Designing an antibody against ferrous iron transport protein A

An arginine on one of the target's strands is our landmark today, with hydrophobic side chains around it and an aspartate in the neighbouring loop. The target is ferrous iron transport protein A from Parasutterella, and the binder is an antibody Fv. Every structure and outcome you will meet comes from computer prediction rather than measurement.

Here is the target: MAFQALRLTDLSADQKAIVAKVSSSDKNVIRQFRELGLQRGVSVIVLANNPGAPLLVAVGDGRIAVNRDIADLVKVVLSDK

And here is the starting design: VH: QVQLVQSGAEVKKPGSSVKVSCKASGGNNLYAFYSWVRQAPGQGLEWMGWIVIAYGLKNYAQKFQGRVIITADESSNTAYMELNSLKSEDTAVYYCAKEQVEKYSGTMYYTRDGFDIWGQGTMVTVSS VL: DIVLTQTPLSLPVSLGDQASISCRSSQSLPPNYPFAHLHWYLQKPGQSPKLLIYKVSKRTSGVPDRFSGSGSGTDFTLKISRVEAEDLGVYFCSQMNPLAPMTFGAGTKLELK

A model of the two together, with the target as the first chain:
């Protein structure tokens, strides 16, 4: 049975999730995600998701803007709260 | 370089309202978090709220909830702070300030790495 | 809210002295980060605050290496190894929690004896 994994870009504003994985083999992309705190087990909250604009996400104590192409590489599982 | 230019000083009576503007110019970043911070004479700094201009997304300090309205005009890169029901205790210099932005390849990274750019401040005096 | 307590509130010095300013947080800041979002500003008379140190110990561009920041948990320190005239003013610490209001210390005035 597969998890109901979503892309980070599939979340609406105020939705909370836990990062399940980052789908990339590029070492630089993986390092950038790790530096941004977007790694497995980390809680995230989408602050804004407007078409044509970067995704705004709260991650740990930080806030980031992520291009949608890059955000699509992050798989998440919705959390209860 | 980004500069934040605020509107001029104001003298107000108790019970009235004030609206202070903060225009961002040069290398502006509409996705940055802009805060309003005030400083009463001889006192420390007090955070009032933030806005992300591109989204109109905002958050207010609980102390000011119901009295402060933070807005933005994306076309002019200007943020506004309106404070209602003024009291003498609201006499202060009001600053806008921008959080540091660090870019990564394909990403614009917003951090809570402090306010690296401040407006010149706007003195608001509330007296009867 | 997270309360930041600065000591001393006034620090008289002679030029060339070492200066040390303390910032103590009412809560541990933040336990899960490699670096706390604890920052230091200098405000000179008639000027806006200027960011000096961010994330405990990182100097902003153009800040001389005589300024250093350190600390963890609840206790943070700003040190000036050799005070110069341009260092005089009021120093504020601040913390920037994404889910709580950011707060500032009351300030430490660095002034000539």
């Amino acid at each position: 049975m597969a998890f109901q994994a979503l892309r980070l870009t599939d979340l609406s504003a105020d939705q909370k999730a836990i990062v399940a994985k980052v789908s990339s083999s590029d070492k630089n992309v993986i390092r950038q995600f790790r530096e941004l705190g977007l790694q497995r087990g980390v809680s995230v909250i989408v602050l804004a998701n407007n078409p044509g604009a970067p995704l705004l996400v709260a991650v740990g104590d930080g806030r980031i803007a992520v291009n949608r192409d890059i955000a699509d590489l992050v798989k998440v599982v919705l959390s209860d709260k | 370089q980004v500069q934040l230019v605020q509107s001029g000083a104001e003298v107000k009576k108790p019970g009235s309202s004030v609206k202070v503007s903060c225009k961002a110019s040069g290398g502006n970043n509409l996705y940055a978090f802009y805060s309003w911070v005030r400083q009463a004479p001889g006192q420390g700094l007090e955070w009032m709220g933030w806005i992300v201009i591109a989204y109109g997304l905002k958050n207010y300090a609980q102390k000011f909830q119901g009295r402060v309205i933070i807005t933005a005009d994306e076309s002019s890169n200007t943020a506004y702070m309106e404070l209602n029901s003024l009291k003498s205790e609201d006499t202060a210099v009001y600053y806008c300030a921008k959080e540091q932005v660090e870019k990564y390849s394909g990403t614009m990274y917003y951090t809570r790495d402090g306010f690296d750019i401040w407006g010149q401040g706007t003195m608001v005096t509330v007296s009867s | 809210d997270i309360v930041l307590t600065q000591t001393p509130l006034s620090l008289p010095v002679s030029l060339g002295d070492q200066a040390s300013i303390s910032c103590r947080s009412s809560q541990s800041l933040p336990p899960n980060y490699p670096f706390a979002h604890l920052h230091w500003y200098l405000q000179k008379p008639g000027q806006s605050p200027k960011l000096l140190i961010y994330k405990v110990s990182k100097r902003t561009s153009g800040v001389p290496d005589r300024f250093s920041g350190s600390g963890s948990g609840t206790d943070f320190t700003l040190k000036i190894s050799r005070v110069e005239a341009e260092d005089l003013g009021v120093y504020f610490c601040s913390q920037m929690n994404p889910l709580a209001p950011m707060t500032f210390g009351a300030g430490t005035k660095l002034e000539l004896k």

H: and L: mark the antibody's heavy and light chains, unprefixed residues belong to the target, and numbering is sequential along each chain. At the outset our arginine, Arg63, forms a salt bridge with H:Glu99 and lies against H:Phe33 and H:Arg112. CDR-H3 also reaches the helix carrying Leu36, while the light chain sits by Asp61. Each step makes one substitution in the working design, meaning the best so far.

1. We begin in CDR-H1 with H:Y31R, and predicted affinity falls relative to the working design. H:Tyr31 rests against Pro54, a natural partner for an aromatic ring. With a flexible, charged arginine there, the complex has no reliable pose, so we cannot say which contacts change.

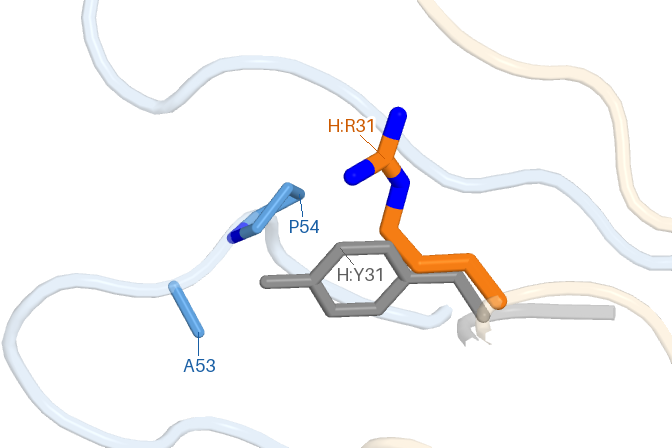
H:Y31R, overlaid on the earlier pose beside Ala53 and Pro54, with the old side chain gray, the new one orange and target residues blue. Dashes in these pictures mark polar contacts in a single prediction; the description keeps to bonds found in a majority of the models.

2. For H:Y104Q, in CDR-H3, the verdict is a binder likely looser than the working design. The tyrosine lies across Gln32, Glu35 and Leu36 on the helix. Glutamine presumably covers that surface less well, though this variant's pose is also too uncertain to read.

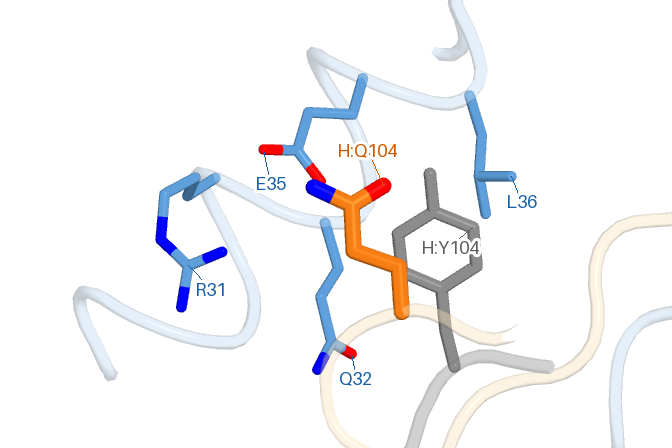
H:Y104Q, overlaid on the earlier pose, with Arg31, Gln32, Glu35 and Leu36.

3. The H:T107G mutant should bind far more avidly, and it becomes the working design. This CDR-H3 threonine only grazes Ala65, Asn67 and Ile70, and glycine's touch is similarly light. The gains lie elsewhere: H:Met108 meets Gln32, H:Asp113 makes a backbone hydrogen bond with Asp61, and H:Tyr55 trades Asn50 for Pro54, although H:Tyr104 leaves Glu35. My inference is that glycine lets the loop settle into a shape that a branched side chain hinders.

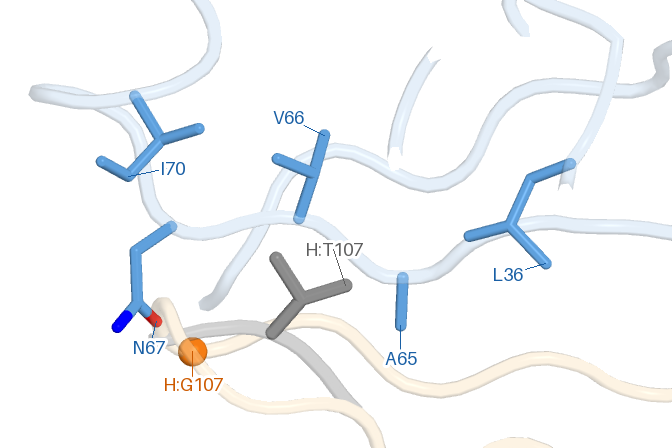
H:T107G with Leu36, Ala65, Val66, Asn67 and Ile70.

4. Bearing the framework substitution L:Y54G, the binder is predicted to hold with about the same strength. The tyrosine merely brushes Asp61; glycine has no lasting contact, and H:Asp113 now leans on that aspartate. The ring seems dispensable, but with no gain we leave it in place.

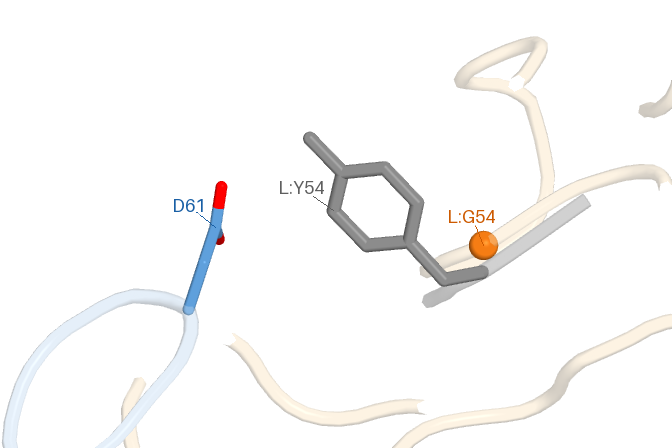
L:Y54G beside Asp61.

5. After H:Y110Q, in CDR-H3, computed affinity decreases. Tyrosine contacts Leu36 and Gly62, whereas glutamine contacts Leu36 and Ile64. L:Phe35 gains Ala58 and L:Lys55 bonds to the Asp61 backbone, but H:Asp113 loses its backbone bond there and L:Pro34 leaves Ile45. A polar amide is probably a poorer fit than a ring in this greasy spot.

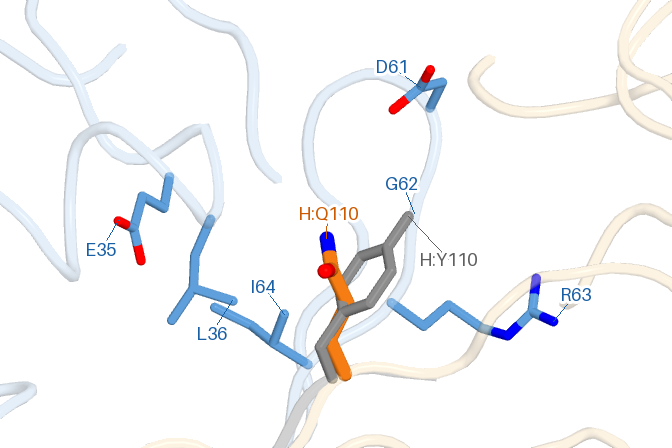
H:Y110Q with Glu35, Leu36, Asp61, Gly62, Arg63 and Ile64.

6. With H:Y104D, the binder is likely much looser than the working design. Aspartate keeps tyrosine's contact with Leu36 and even hydrogen-bonds to Gln32, but H:Ser105 loses its own bond to Gln32, and H:Tyr55 slips from Ala53 and Pro54 toward Asn50. Putting a negative charge beside a leucine, and near Glu35, plausibly costs more than the new bond returns.

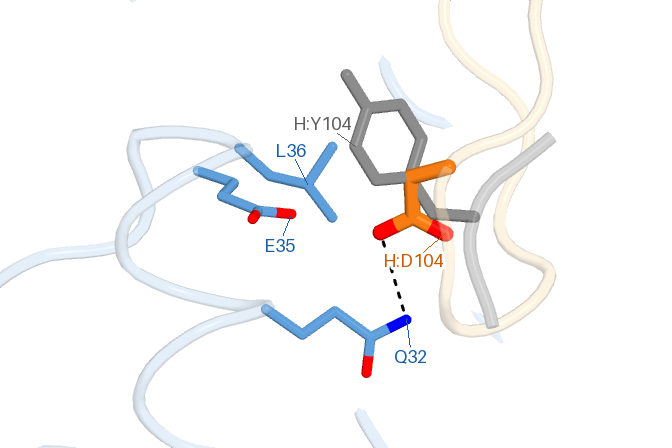
H:Y104D with Gln32, Glu35 and Leu36.

7. The H:Y104A mutant should bind less avidly than the working design. Alanine scarcely reaches Leu36, where tyrosine sits snugly. H:Val52 and H:Leu57 pick up Leu56 and Leu47, respectively, while H:Tyr55 loses Ala53. Being nonpolar is apparently not enough here without size.

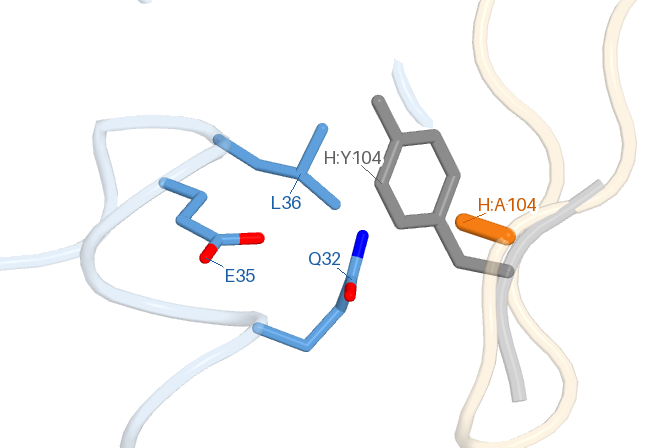
H:Y104A with Gln32, Glu35 and Leu36.

8. Carrying H:T111I, in CDR-H3, the binder is predicted to bind more strongly, and we keep the substitution. Both residues pair backbone to backbone with Arg63 and lie against it, but isoleucine also reaches Ile64. It preserves threonine's strand-friendly branching while replacing the hydroxyl with hydrocarbon, which probably suits that hydrophobic neighbour.

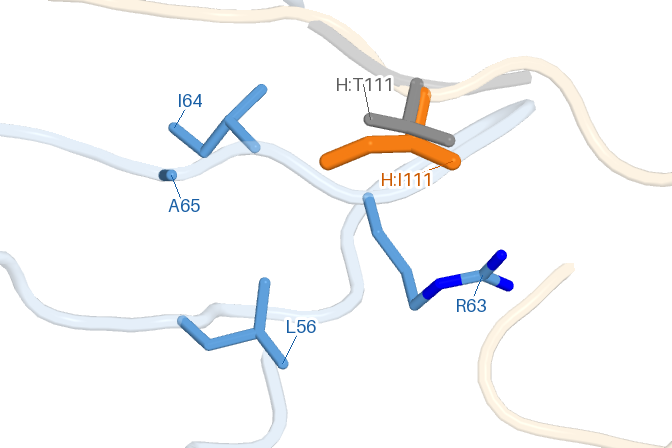
H:T111I with Leu56, Arg63, Ile64 and Ala65.

9. Modelled affinity holds roughly steady following L:K58R, in CDR-L2. Lysine and arginine each form a salt bridge with Asp61, and elsewhere H:Val52 gains Leu56. Either positive charge seems to serve, so the lysine stays.

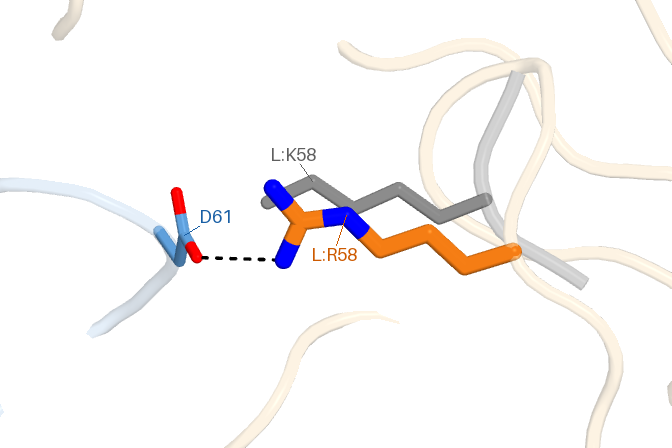
L:K58R beside Asp61.

10. For H:Y109A, in CDR-H3, the call is a binder likely looser than the working design. The backbone hydrogen bond with Ala65 survives, but the ring's contact with that residue is gone. This suggests that the side chain contributes something beyond the main-chain pairing.

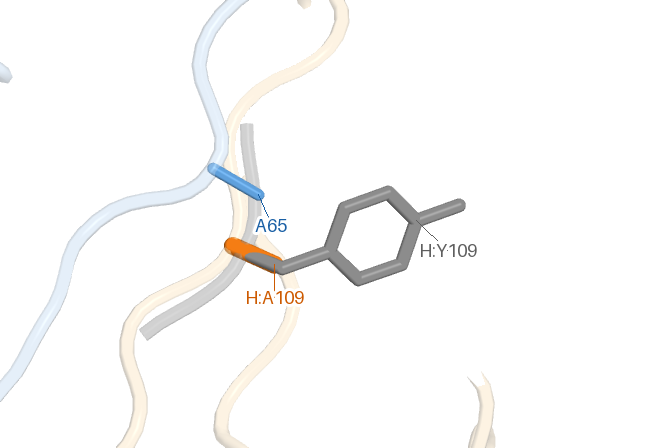
H:Y109A beside Ala65.

11. The H:Y104F mutant should bind much as the working design does, and the tyrosine stays. Phenylalanine covers Leu36 just as tyrosine does. Set that beside glutamine, aspartate and alanine, and the likely requirement is a large ring, with the hydroxyl optional.

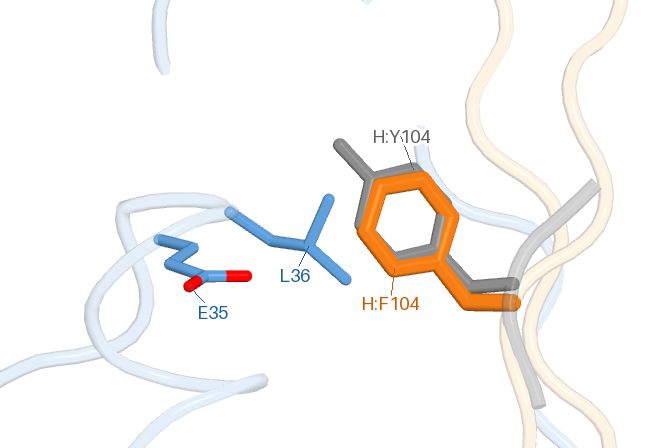
H:Y104F with Glu35 and Leu36.

12. With L:P98A in CDR-L3, the binder's predicted strength is essentially unchanged. Proline sits against Leu47, which alanine only skims. That contact appears to count for little, and we retain proline.

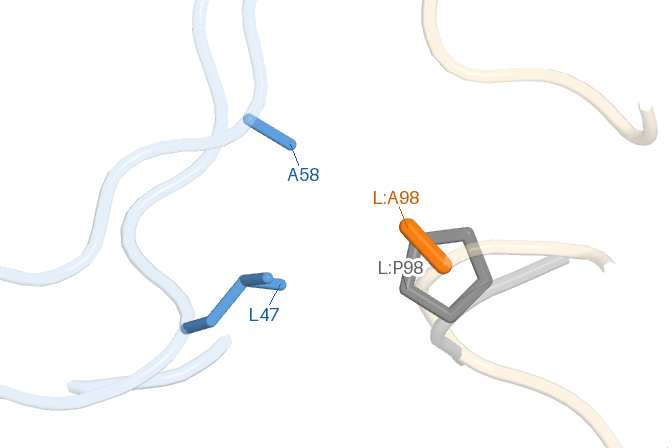
L:P98A with Leu47 and Ala58.

13. Predicted affinity rises after H:R112Y, in CDR-H3, giving us a new working design. By now the arginine has no stable target contact, and tyrosine only grazes Arg63. L:Asn32 gains Gly60, L:Tyr33 gains Ala58 and L:Pro98 gains Arg63, while H:Tyr110 leaves Gly62 and L:Lys58 loses its salt bridge. Removing a positive charge near Arg63 may help, but the direct contacts do not explain the gain.

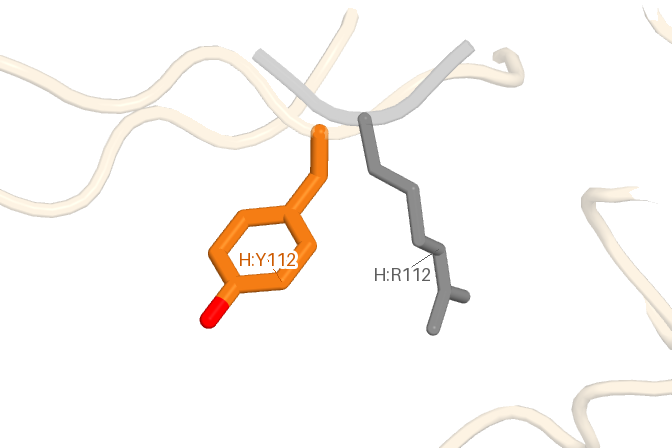
H:R112Y, with no target residue near enough to draw.

14. L:F35N, in CDR-L1, comes out as likely on par with the working design. Phenylalanine lies against Asp61 and Gly62; asparagine holds no contact, and L:Pro98 loses Arg63. The ring evidently adds little on this polar loop, though nothing argues for replacing it.

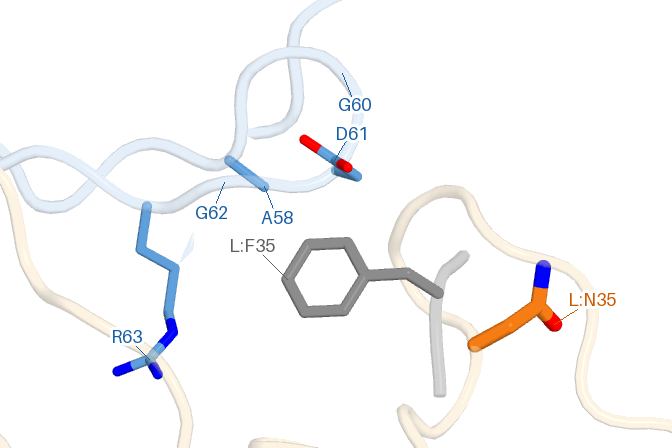
L:F35N with Ala58, Gly60, Asp61, Gly62 and Arg63.

15. The H:M108N mutant should bind more avidly, and we carry it forward. This CDR-H3 methionine nestles among Gln32, Phe33, Leu36, Val66 and Ile70. Asparagine keeps Leu36 and hydrogen-bonds to Gln32 and to both the side chain and backbone of Asn67. H:Tyr104 and H:Ser105 switch from Gln32 to Glu35, and H:Gly107 gives up a backbone bond with Asn67. Matching the polar groups around this pocket seems worth more than filling it.

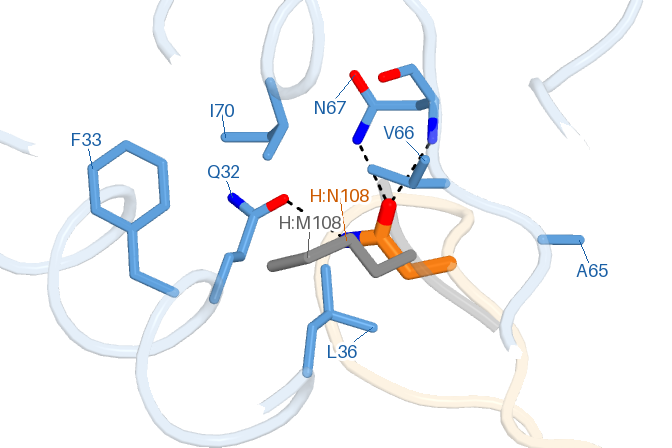
H:M108N with Gln32, Phe33, Leu36, Ala65, Val66, Asn67 and Ile70.

16. Bearing H:F33W, in CDR-H1, the binder is expected to bind about as strongly as before. Tryptophan keeps phenylalanine's contact with Arg63 and adds Leu47 and Leu56. H:Asn108 gains Val66, but H:Ser105 loses its backbone bond to Glu35. Extra contact brings no clear benefit, so phenylalanine remains.

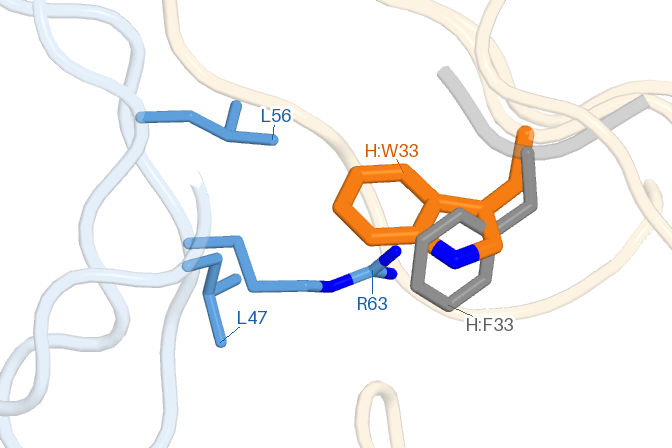
H:F33W with Leu47, Leu56 and Arg63.

17. Computed affinity is maintained following L:P98Q, and the working design stands. Proline now touches both Leu47 and Arg63; glutamine keeps only Leu47, which neighbouring L:Leu99 loses. Together with the alanine result, this points to a tolerant position.

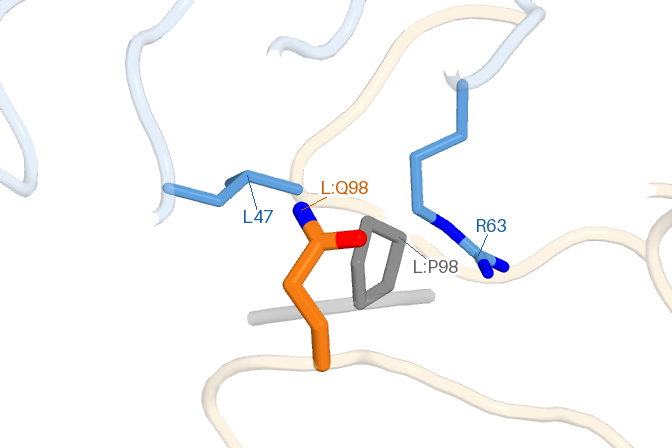
L:P98Q with Leu47 and Arg63.

18. For H:L57F, in CDR-H2, we get a binder likely far looser than the working design. Leucine lightly touches Leu47 and Leu56, whereas phenylalanine presses against both, and the pose shifts. H:Phe33 gains Leu56, H:Tyr55 gains Ala53 and H:Gly107 bonds to Asn67, but H:Tyr31 leaves Ala65, H:Tyr104 leaves Glu35 and H:Ser105 loses its backbone bond there. The larger ring probably levers the antibody out of its seat.

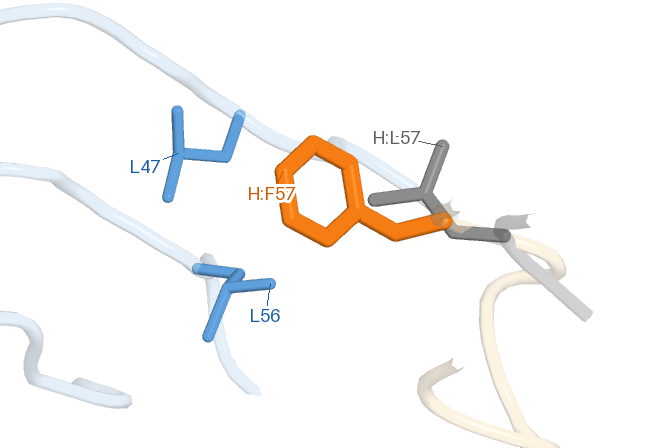
H:L57F with Leu47 and Leu56.

Our best design, then, is the one from step 15, combining H:T107G, H:T111I, H:R112Y and H:M108N, all in CDR-H3. It is predicted to bind far more strongly than the start, with a confidently modelled interface.

Its sequence is: VH: QVQLVQSGAEVKKPGSSVKVSCKASGGNNLYAFYSWVRQAPGQGLEWMGWIVIAYGLKNYAQKFQGRVIITADESSNTAYMELNSLKSEDTAVYYCAKEQVEKYSGGNYYIYDGFDIWGQGTMVTVSS VL: DIVLTQTPLSLPVSLGDQASISCRSSQSLPPNYPFAHLHWYLQKPGQSPKLLIYKVSKRTSGVPDRFSGSGSGTDFTLKISRVEAEDLGVYFCSQMNPLAPMTFGAGTKLELK

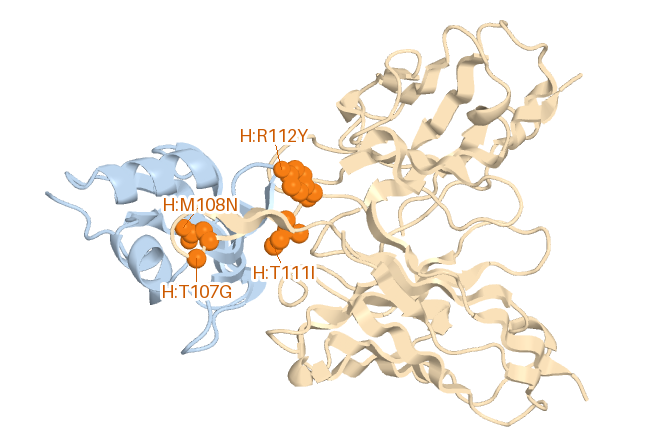
The whole final complex, with the target pale blue, the binder pale orange and side chains that differ from the start as orange spheres.

So what does this target want? The predictions favor a CDR-H3 running along the strand from Arg63 to Ala65, with backbone bonds from H:Tyr109 and H:Ile111, a ring at H:109 and a branched hydrophobic residue at H:111. Arg63 is met by the acids H:Glu99 and H:Asp113 and by an aromatic at H:33, with tyrosine preferred to arginine at H:112. Toward the helix, they favor tyrosine or phenylalanine at H:104, tyrosine at H:110, glycine at H:107, and asparagine at H:108 bridging Gln32 and Asn67.

Around Pro54, H:Tyr31 and H:Tyr55 supply aromatic contacts, though the latter is never varied. The light chain borders Ile45, Leu47 and Asp61, where L:Lys55 forms a salt bridge, and it tolerates every substitution tried without a clear gain.

The predictions argue against small, polar or acidic replacements at H:104, against trading the rings at H:31, H:109 and H:110 for arginine, alanine and glutamine respectively, and against phenylalanine's bulk at H:57. A substitution that adds contacts locally is favored only if the rest of the interface still fits.